# Fitting a helical minibinder to a DMP19 domain

The binder covers a largely helical surface of the DNA mimic protein DMP19 C-terminal domain-containing protein from Gammaproteobacteria. This surface mixes acidic side chains with asparagines, glutamine and tyrosines, and the 86-residue minibinder meets it mainly with its second and third helices.

Target sequence: MSEIVESAFEEALEKLGLNGMDALSEQDKVVASIFALEAEVNNGGFDQFYYNSAGDLAYYVPQALRIIGAPKTAEITEKANSIFGENGPSRDHVLRSKQLQCLGDQYDEFLGELDDQFYEYPHDLYALLEQYLVKQS

Starting binder: DDDDEIDAFMEIYAKALKKVAKLLKEDDVSEEEKRAKIELFDLVMDNMLLELAYRIRKSNDPESLKKLKPFLRELKRLRREVFRKQ

Backbone model:
Amino acid sequence: MSEIVESAFEEALEKLGLNGMDALSEQDKVVASIFALEAEVNNGGFDQFYYNSAGDLAYYVPQALRIIGAPKTAEITEKANSIFGENGPSRDHVLRSKQLQCLGDQYDEFLGELDDQFYEYPHDLYALLEQYLVKQS
Amino acid sequence: DDDDEIDAFMEIYAKALKKVAKLLKEDDVSEEEKRAKIELFDLVMDNMLLELAYRIRKSNDPESLKKLKPFLRELKRLRREVFRKQ
């Protein structure tokens, strides 16, 4: 992992932990949300992403992906977020857990198909994120 | 070589998953505590997996890339099976 990407990620996570989501800059949200997306979906799919506290950033993921130039992946995440309706996934873990409970398992197959599309990696997210960070510096 | 890393990770993952599942079955484990233990497992595994998946993609080896999707699908299946039963 390049120093610029690793350093930006560590800084964003530190700010998130100390000061909460509202203290994050646009760059911090881009980095944190994309890492959260990739880590959670690779481990347990979109279901895991929404279930865990990292899903507080799910609302921002499509915008983050478009900012770095990953529109195909952004479309996948928009479709996944749509299971929550027009307002998208709540940024509040407690409220989002209730949203998931109400949805039950009716979207399991739909999300599983989107997981499979995500696993095709239509974009090199690491390279795009590195290019984005270089431009910001 | 990527096959060896995938197999090694699967072994680590399965062992960690079994340990957490045992902890979740202990008496007087609240739903809140279960959620916290599962999330801690995910945090640890997510970081290791992110780096492994990155190395597989960057190898540009067609055989290794072909294995990435079924590998990730199997991890999802194992986690879901074990934790949904808790």
């Amino acid at each position: 992992m390049s120093e610029i990407v690793e350093s930006a990620f560590e800084e964003a996570l530190e700010k998130l932990g100390l000061n909460g989501m509202d203290a994050l800059s646009e760059q911090d949200k881009v980095v944190a949300s994309i890492f959260a997306l990739e880590a959670e979906v690779n481990n347990g799919g979109f279901d895991q992403f929404y279930y865990n506290s990292a899903g507080d950033l799910a609302y921002y993921v499509p915008q983050a992906l478009r900012i770095i130039g990953a529109p195909k992946t952004a479309e996948i995440t928009e479709k996944a977020n749509s299971i929550f309706g027009e307002n998208g996934p709540s940024r509040d873990h407690v409220l989002r857990s209730k949203q998931l409970q109400c949805l039950g398992d009716q979207y399991d197959e739909f999300l599983g198909e989107l997981d499979d599309q995500f696993y095709e990696y239509p974009h090199d997210l690491y390279a795009l994120l590195e290019q984005y960070l270089v431009k910001q510096s | 070589d990527d096959d060896d890393e995938i197999d090694a990770f699967m072994e680590i993952y399965a062992k960690a998953l079994k340990k957490v599942a045992k902890l979740l079955k202990e008496d007087d484990v609240s739903e809140e505590e279960k959620r916290a233990k599962i999330e801690l497992f995910d945090l640890v595994m997510d970081n290791m997996l992110l780096e492994l998946a990155y190395r597989i993609r960057k190898s540009n080896d067609p055989e290794s890339l072909k294995k990435l999707k079924p590998f990730l699908r199997e991890l999802k299946r194992l986690r879901r099976e074990v934790f949904r039963k808790q």

All structures and binding outcomes here are computed, not measured. Each trial mutates the parent, the best binder so far, and is compared with it.

## 1. Y13K

Problem: Binder Tyr13, in helix 1, packs against and hydrogen-bonds to target Asn43. What does Y13K do?

Solution: Predicted affinity falls sharply, and no reliable pose emerges. Lysine may be a poor substitute for the ring's packing.

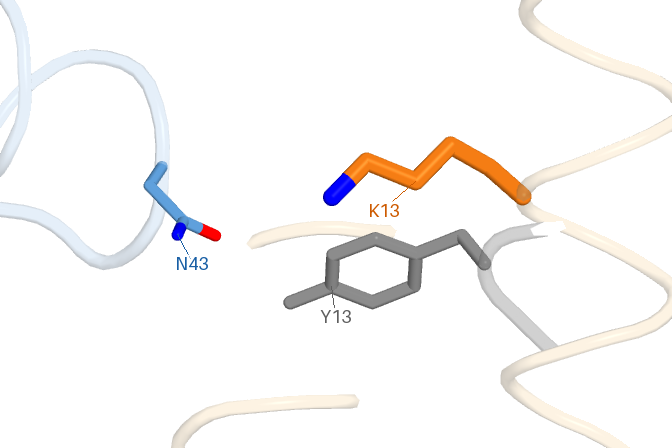
Y13K beside target Asn43, with the old side chain gray, the new one orange and target residues blue. Here and below, any dashes link polar atoms that lie close in one sampled model; the description keeps to bonds found in a majority of the models.

## 2. R57V + K69V + K76L

Problem: Binder Arg57, Lys69 and Lys76 form salt bridges with target Glu38, Glu120 and Asp115, respectively. How does R57V + K69V + K76L fare?

Solution: It is predicted to weaken binding greatly, leaving the pose uncertain. Removing three positive charges from an acidic interface is the likely cause, though their shares cannot be separated.

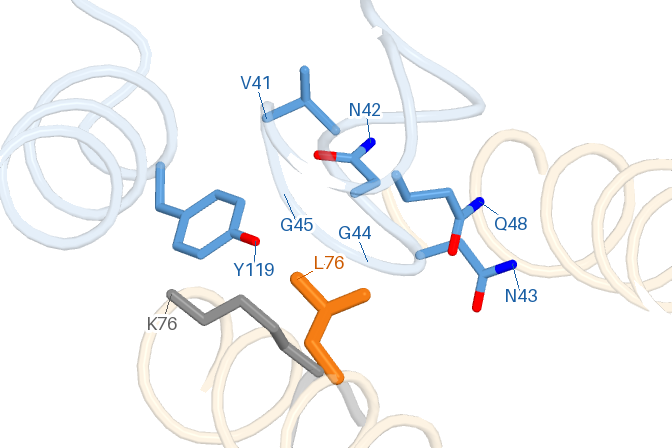
K76L laid onto the parent's pose, near target Asn43, Gly44 and Tyr119.

## 3. K69L

Problem: Binder Lys69, in helix 3, lies against target Asp116 and Tyr119 and pairs with Glu120. What follows from K69L alone?

Solution: Computed binding is about unchanged, and the parent stays. Leucine keeps only the contact with target Tyr119, suggesting that this salt bridge is dispensable.

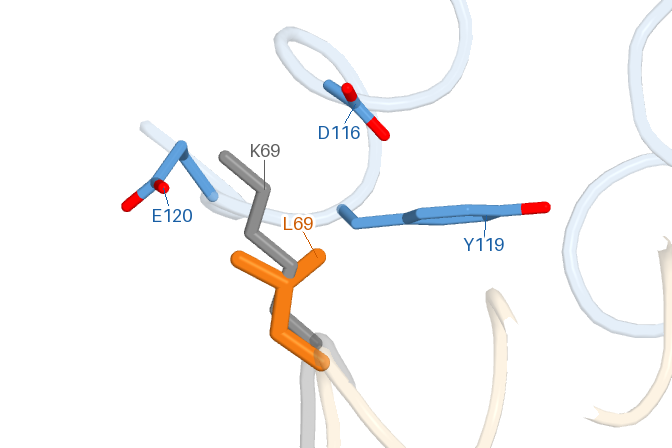
K69L with target Asp116, Tyr119 and Glu120.

## 4. D46N + L72V + L75A

Problem: Binder Asp46 hydrogen-bonds to target Asn43 near Glu40. Binder Leu72 rests on target Asn42 and Tyr119, while binder Leu75 grazes target Asn42 and Asn43. What about D46N + L72V + L75A?

Solution: The set is computed to be very unfavorable, with no dependable placement. Shrinking two leucines could loosen packing, but the altered aspartate may also contribute.

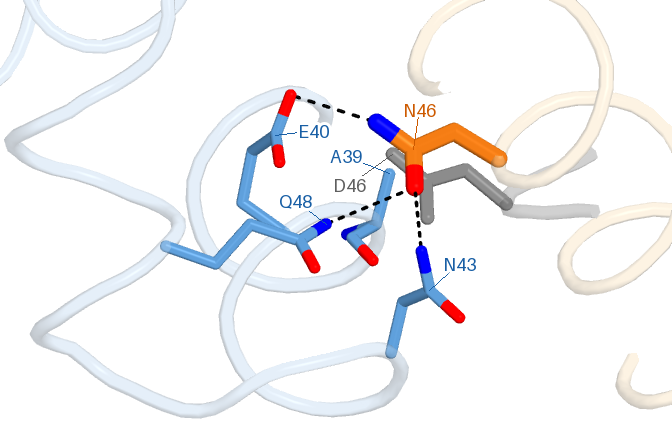
D46N with target Ala39, Glu40, Asn43 and Gln48.

## 5. R35S

Problem: Binder Arg35, in helix 2, packs against target Tyr51 and His93 and hydrogen-bonds to His93 and Ser97. How does R35S compare?

Solution: Predicted affinity holds roughly level, so the parent remains. Serine makes no lasting target contact, implying that the arginine's bonds add little.

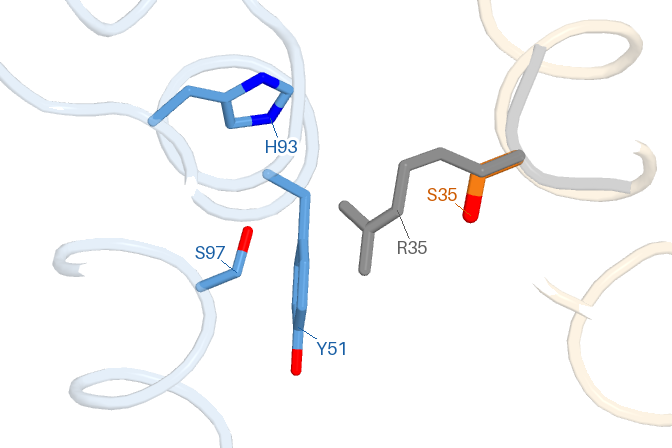
R35S with target Tyr51, His93 and Ser97.

## 6. E39S

Problem: Binder Glu39, in helix 2, lies on target Asn52 and hydrogen-bonds to the backbone and side chain of Ser53. What does E39S change?

Solution: Computed binding goes down, and the pose becomes uncertain. Serine is probably too short to reach this loop.

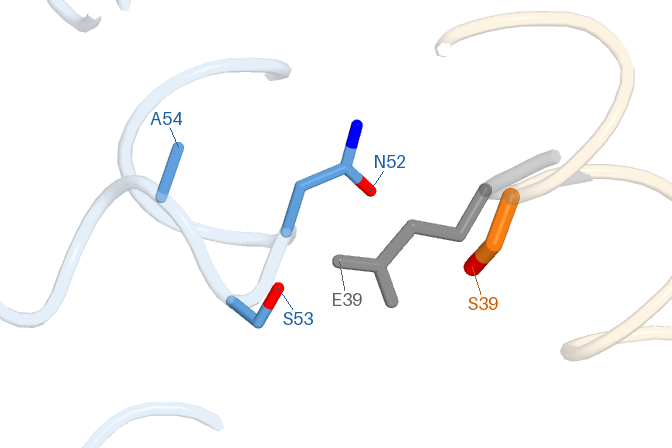
E39S with target Asn52, Ser53 and Ala54.

## 7. K76R

Problem: Binder Lys76, in helix 3, touches target Gly44 and pairs with Asp115. What is the effect of K76R?

Solution: Predicted affinity increases, making this the new parent. Arginine bridges both target Asp115 and Asp116 and hydrogen-bonds to the Gly112 backbone. Its broad guanidinium group can apparently serve more partners than lysine's single amine.

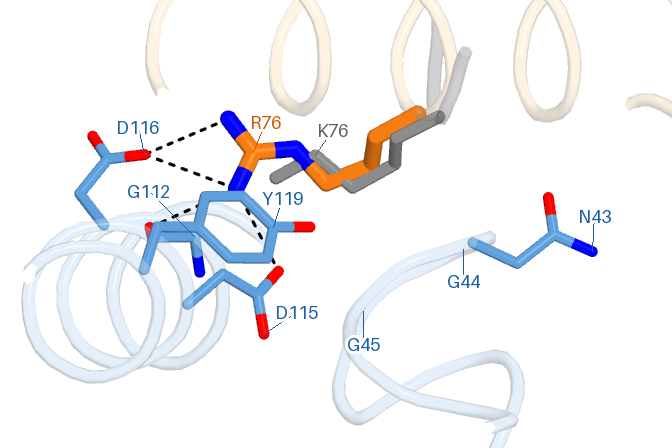
K76R with target residues including Gly44, Gly112, Asp115 and Asp116.

## 8. R35Y + L49S + Y54L

Problem: In helix 2, binder Arg35 contacts target Tyr51, His93 and Ser97. Binder Leu49 covers target Asn42 and Asn43, and binder Tyr54 meets target Tyr126. How does R35Y + L49S + Y54L do?

Solution: Predicted affinity drops steeply, without a trustworthy pose. Since position 35 tolerates serine, lost packing at 49 or 54 is plausible, although a bulky tyrosine at 35 could also interfere.

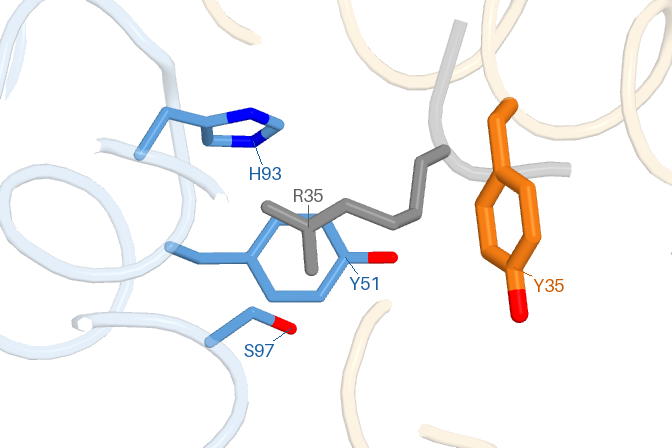
R35Y laid onto the parent's pose, with target Tyr51, His93 and Ser97.

## 9. E39D + E51K + R76A

Problem: Binder Glu39 bonds to target Ser53, binder Glu51 brushes target Met1, and binder Arg76 bridges target Asp115 and Asp116. Where does E39D + E51K + R76A lead?

Solution: Computed binding goes far down, and no convincing complex forms. Alanine cannot make the arginine's bridges and aspartate shortens the reach at 39, so either could be responsible.

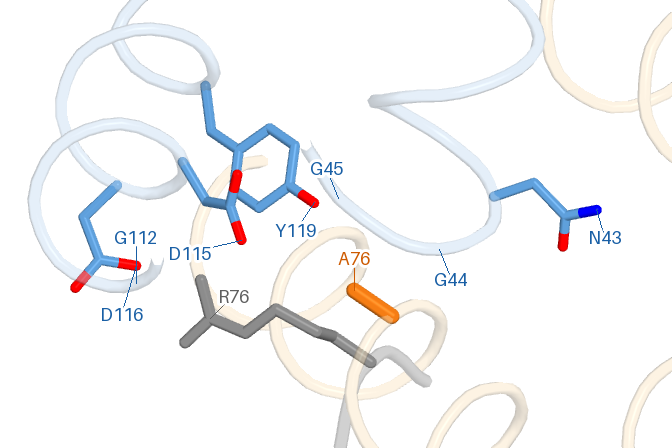
R76A with target residues including Gly112, Asp115 and Asp116.

## 10. A53V

Problem: Binder Ala53, in helix 2, has no steady contact with the target. What does A53V do?

Solution: It is predicted to strengthen binding and joins the parent. Valine packs against target Tyr121, its extra methyl groups probably filling space beside the ring.

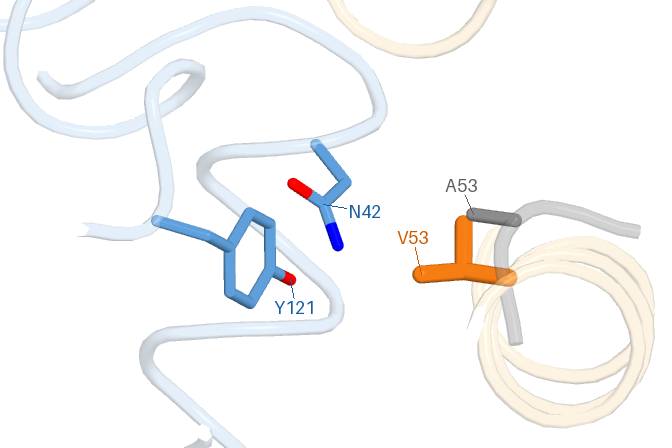
A53V with target Asn42 and Tyr121.

## 11. E39D

Problem: Binder Glu39 still rests on target Asn52 and bonds twice to Ser53. How does E39D fare by itself?

Solution: Predicted affinity decreases greatly. Aspartate only skims target Asn52 and loses both Ser53 bonds. The charge is the same, so reach appears decisive, as the serine variant also suggests.

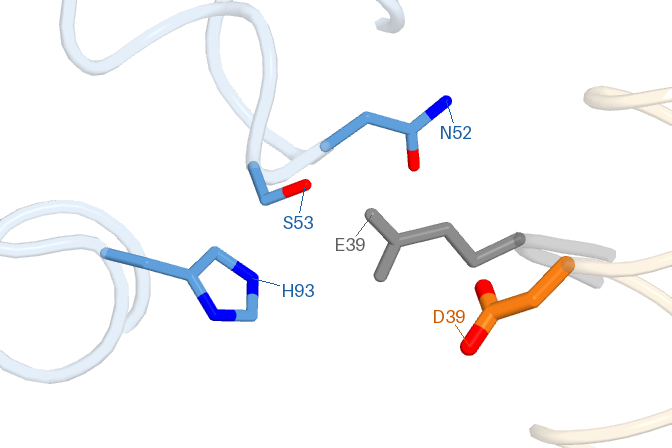
E39D with target Asn52, Ser53 and His93.

## 12. E39D + L50M + R79H

Problem: Binder Glu39 holds target Ser53, binder Leu50 lies against target Glu38 and Ala39, and binder Arg79 hydrogen-bonds to target Gln48. What comes of E39D + L50M + R79H?

Solution: The combination is computed to be strongly unfavorable. Methionine packs against target Phe35 and Ala39, and histidine keeps a bond to Gln48, but aspartate has no steady partner. E39D alone could explain the loss, leaving the other mutations unjudged.

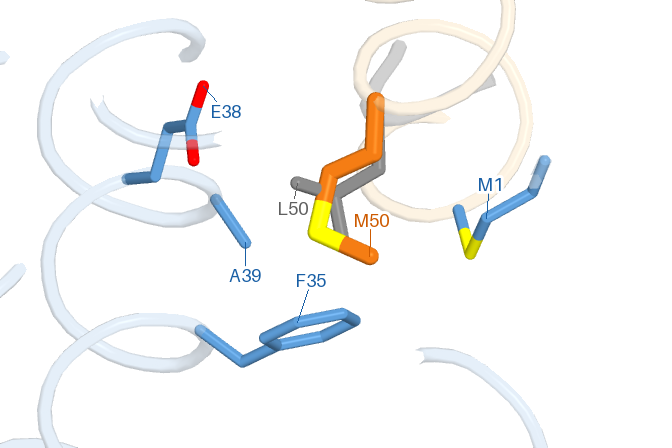
L50M with target Met1, Phe35, Glu38 and Ala39.

## 13. D46K

Problem: Binder Asp46, in helix 2, hydrogen-bonds to target Asn43 and Gln48 while sitting near the like-charged Glu40. What happens with D46K?

Solution: Predicted affinity falls. Lysine gains a salt bridge to target Glu40, but both hydrogen bonds vanish, along with some packing elsewhere. The short aspartate's fit seems to outweigh charge matching.

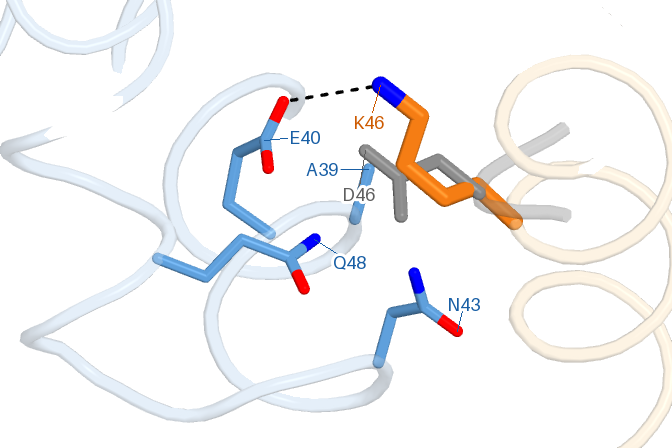
D46K with target Ala39, Glu40, Asn43 and Gln48.

## 14. Q86S

Problem: Binder Gln86, the last residue, makes no regular target contact. What does Q86S do?

Solution: Computed binding barely moves, and the parent is kept. Serine also stays clear of the target, which likely explains the indifference.

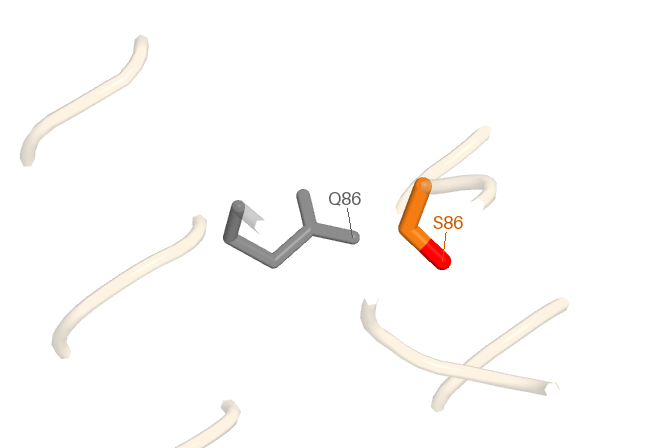
Q86S with the parent laid onto the new pose and no target residue close enough to draw.

## 15. E31K + E39D + L75K

Problem: Binder Glu31 has no steady target partner, binder Glu39 bonds to target Ser53, and binder Leu75 lightly touches target Asn42 and Asn43. How does E31K + E39D + L75K compare?

Solution: It is predicted to weaken binding severely. Binder Lys31 finds no partner, while Lys75 hydrogen-bonds to the backbone of target Asn42 and Asn43. Those bonds apparently cannot offset the aspartate again missing target Ser53.

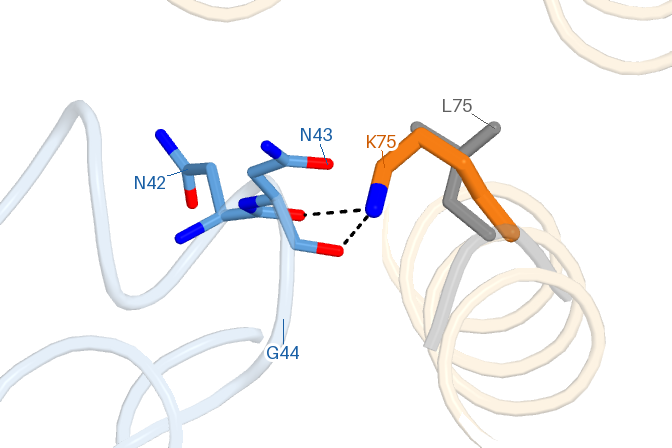
L75K with target Asn42, Asn43 and Gly44.

## 16. D42T

Problem: Binder Asp42, in helix 2 near target Glu40, hydrogen-bonds to target Asn43 and Asn52 and packs against Gln48. What results from D42T?

Solution: Computed binding goes down sharply, and the binder cannot be placed reliably. Threonine removes a like charge, but probably cannot reproduce the carboxylate's bonds to the amides.

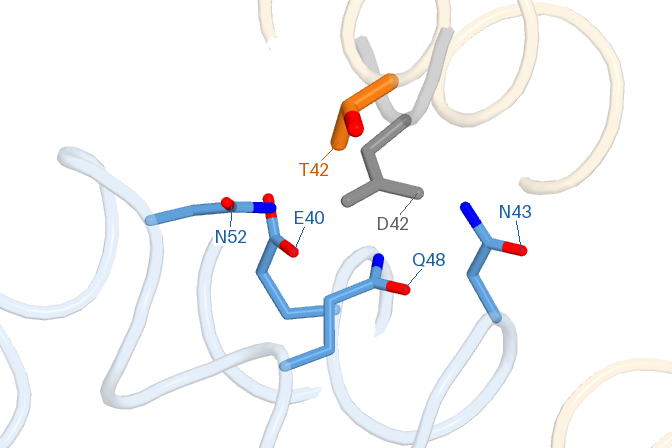
D42T with target Glu40, Asn43, Gln48 and Asn52.

## 17. L50M + V82Y + F83I

Problem: Binder Leu50 touches target Glu38 and Ala39, while binder Val82 and Phe83, late in helix 3, lack steady target contacts. What does L50M + V82Y + F83I do?

Solution: Predicted affinity rises, and all three are kept. Methionine extends the packing to target Met1 and Phe35; the other two still make no steady contact. Binder Ile38 and Arg84 now meet target Tyr51, and binder Arg79 pairs with target Asp47, while binder Tyr13 leaves target Asn43. Broader packing or a subtle repositioning may help, but no single mutation can be credited.

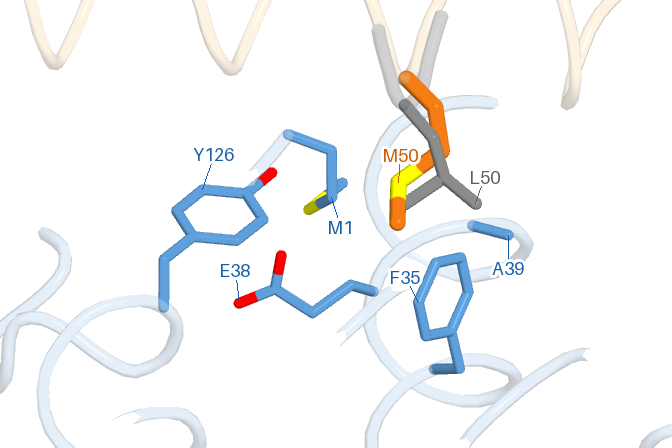
L50M with target Met1, Phe35, Glu38, Ala39 and Tyr126.

## What the target wants

The best design carries L50M + A53V + K76R + V82Y + F83I. Its modelled interface is confident, and its predicted binding is far stronger than the starting binder's.

Final binder: DDDDEIDAFMEIYAKALKKVAKLLKEDDVSEEEKRAKIELFDLVMDNMLMELVYRIRKSNDPESLKKLKPFLRELRRLRREYIRKQ

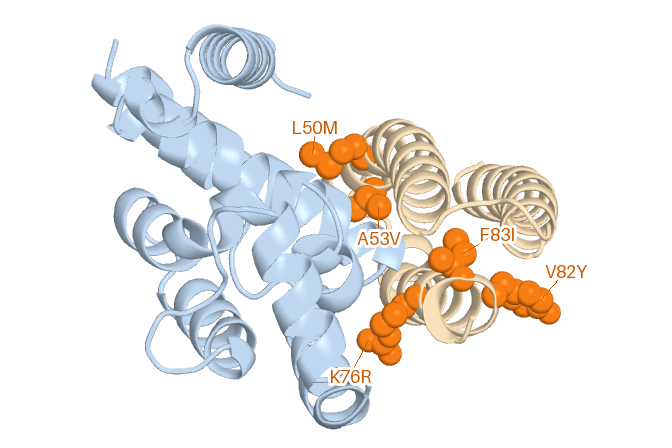
The final complex, with the target pale blue, the binder pale orange and mutated side chains as orange spheres.

The predictions favor precisely sized acids along binder helix 2, even against this acidic target: Glu39 reaching target Ser53, Asp42 bonding to target Asn52, and Asp46 bonding to target Asn43 and Gln48. On helix 3, they favor arginine at 76 facing target Asp115 and Asp116.

Nonpolar packing completes the fit. Valine is favored over alanine at binder position 53, although its contact with target Tyr121 is not steady in the final model. Methionine at 50 suits the patch around target Phe35, with support only from a combined trial.

Binder positions 35, 69 and 86 each tolerate the single substitution tried. The predictions argue against shortening Glu39, lysine at 13 or 46, threonine at 42, and stripping several salt bridges or packing side chains at once.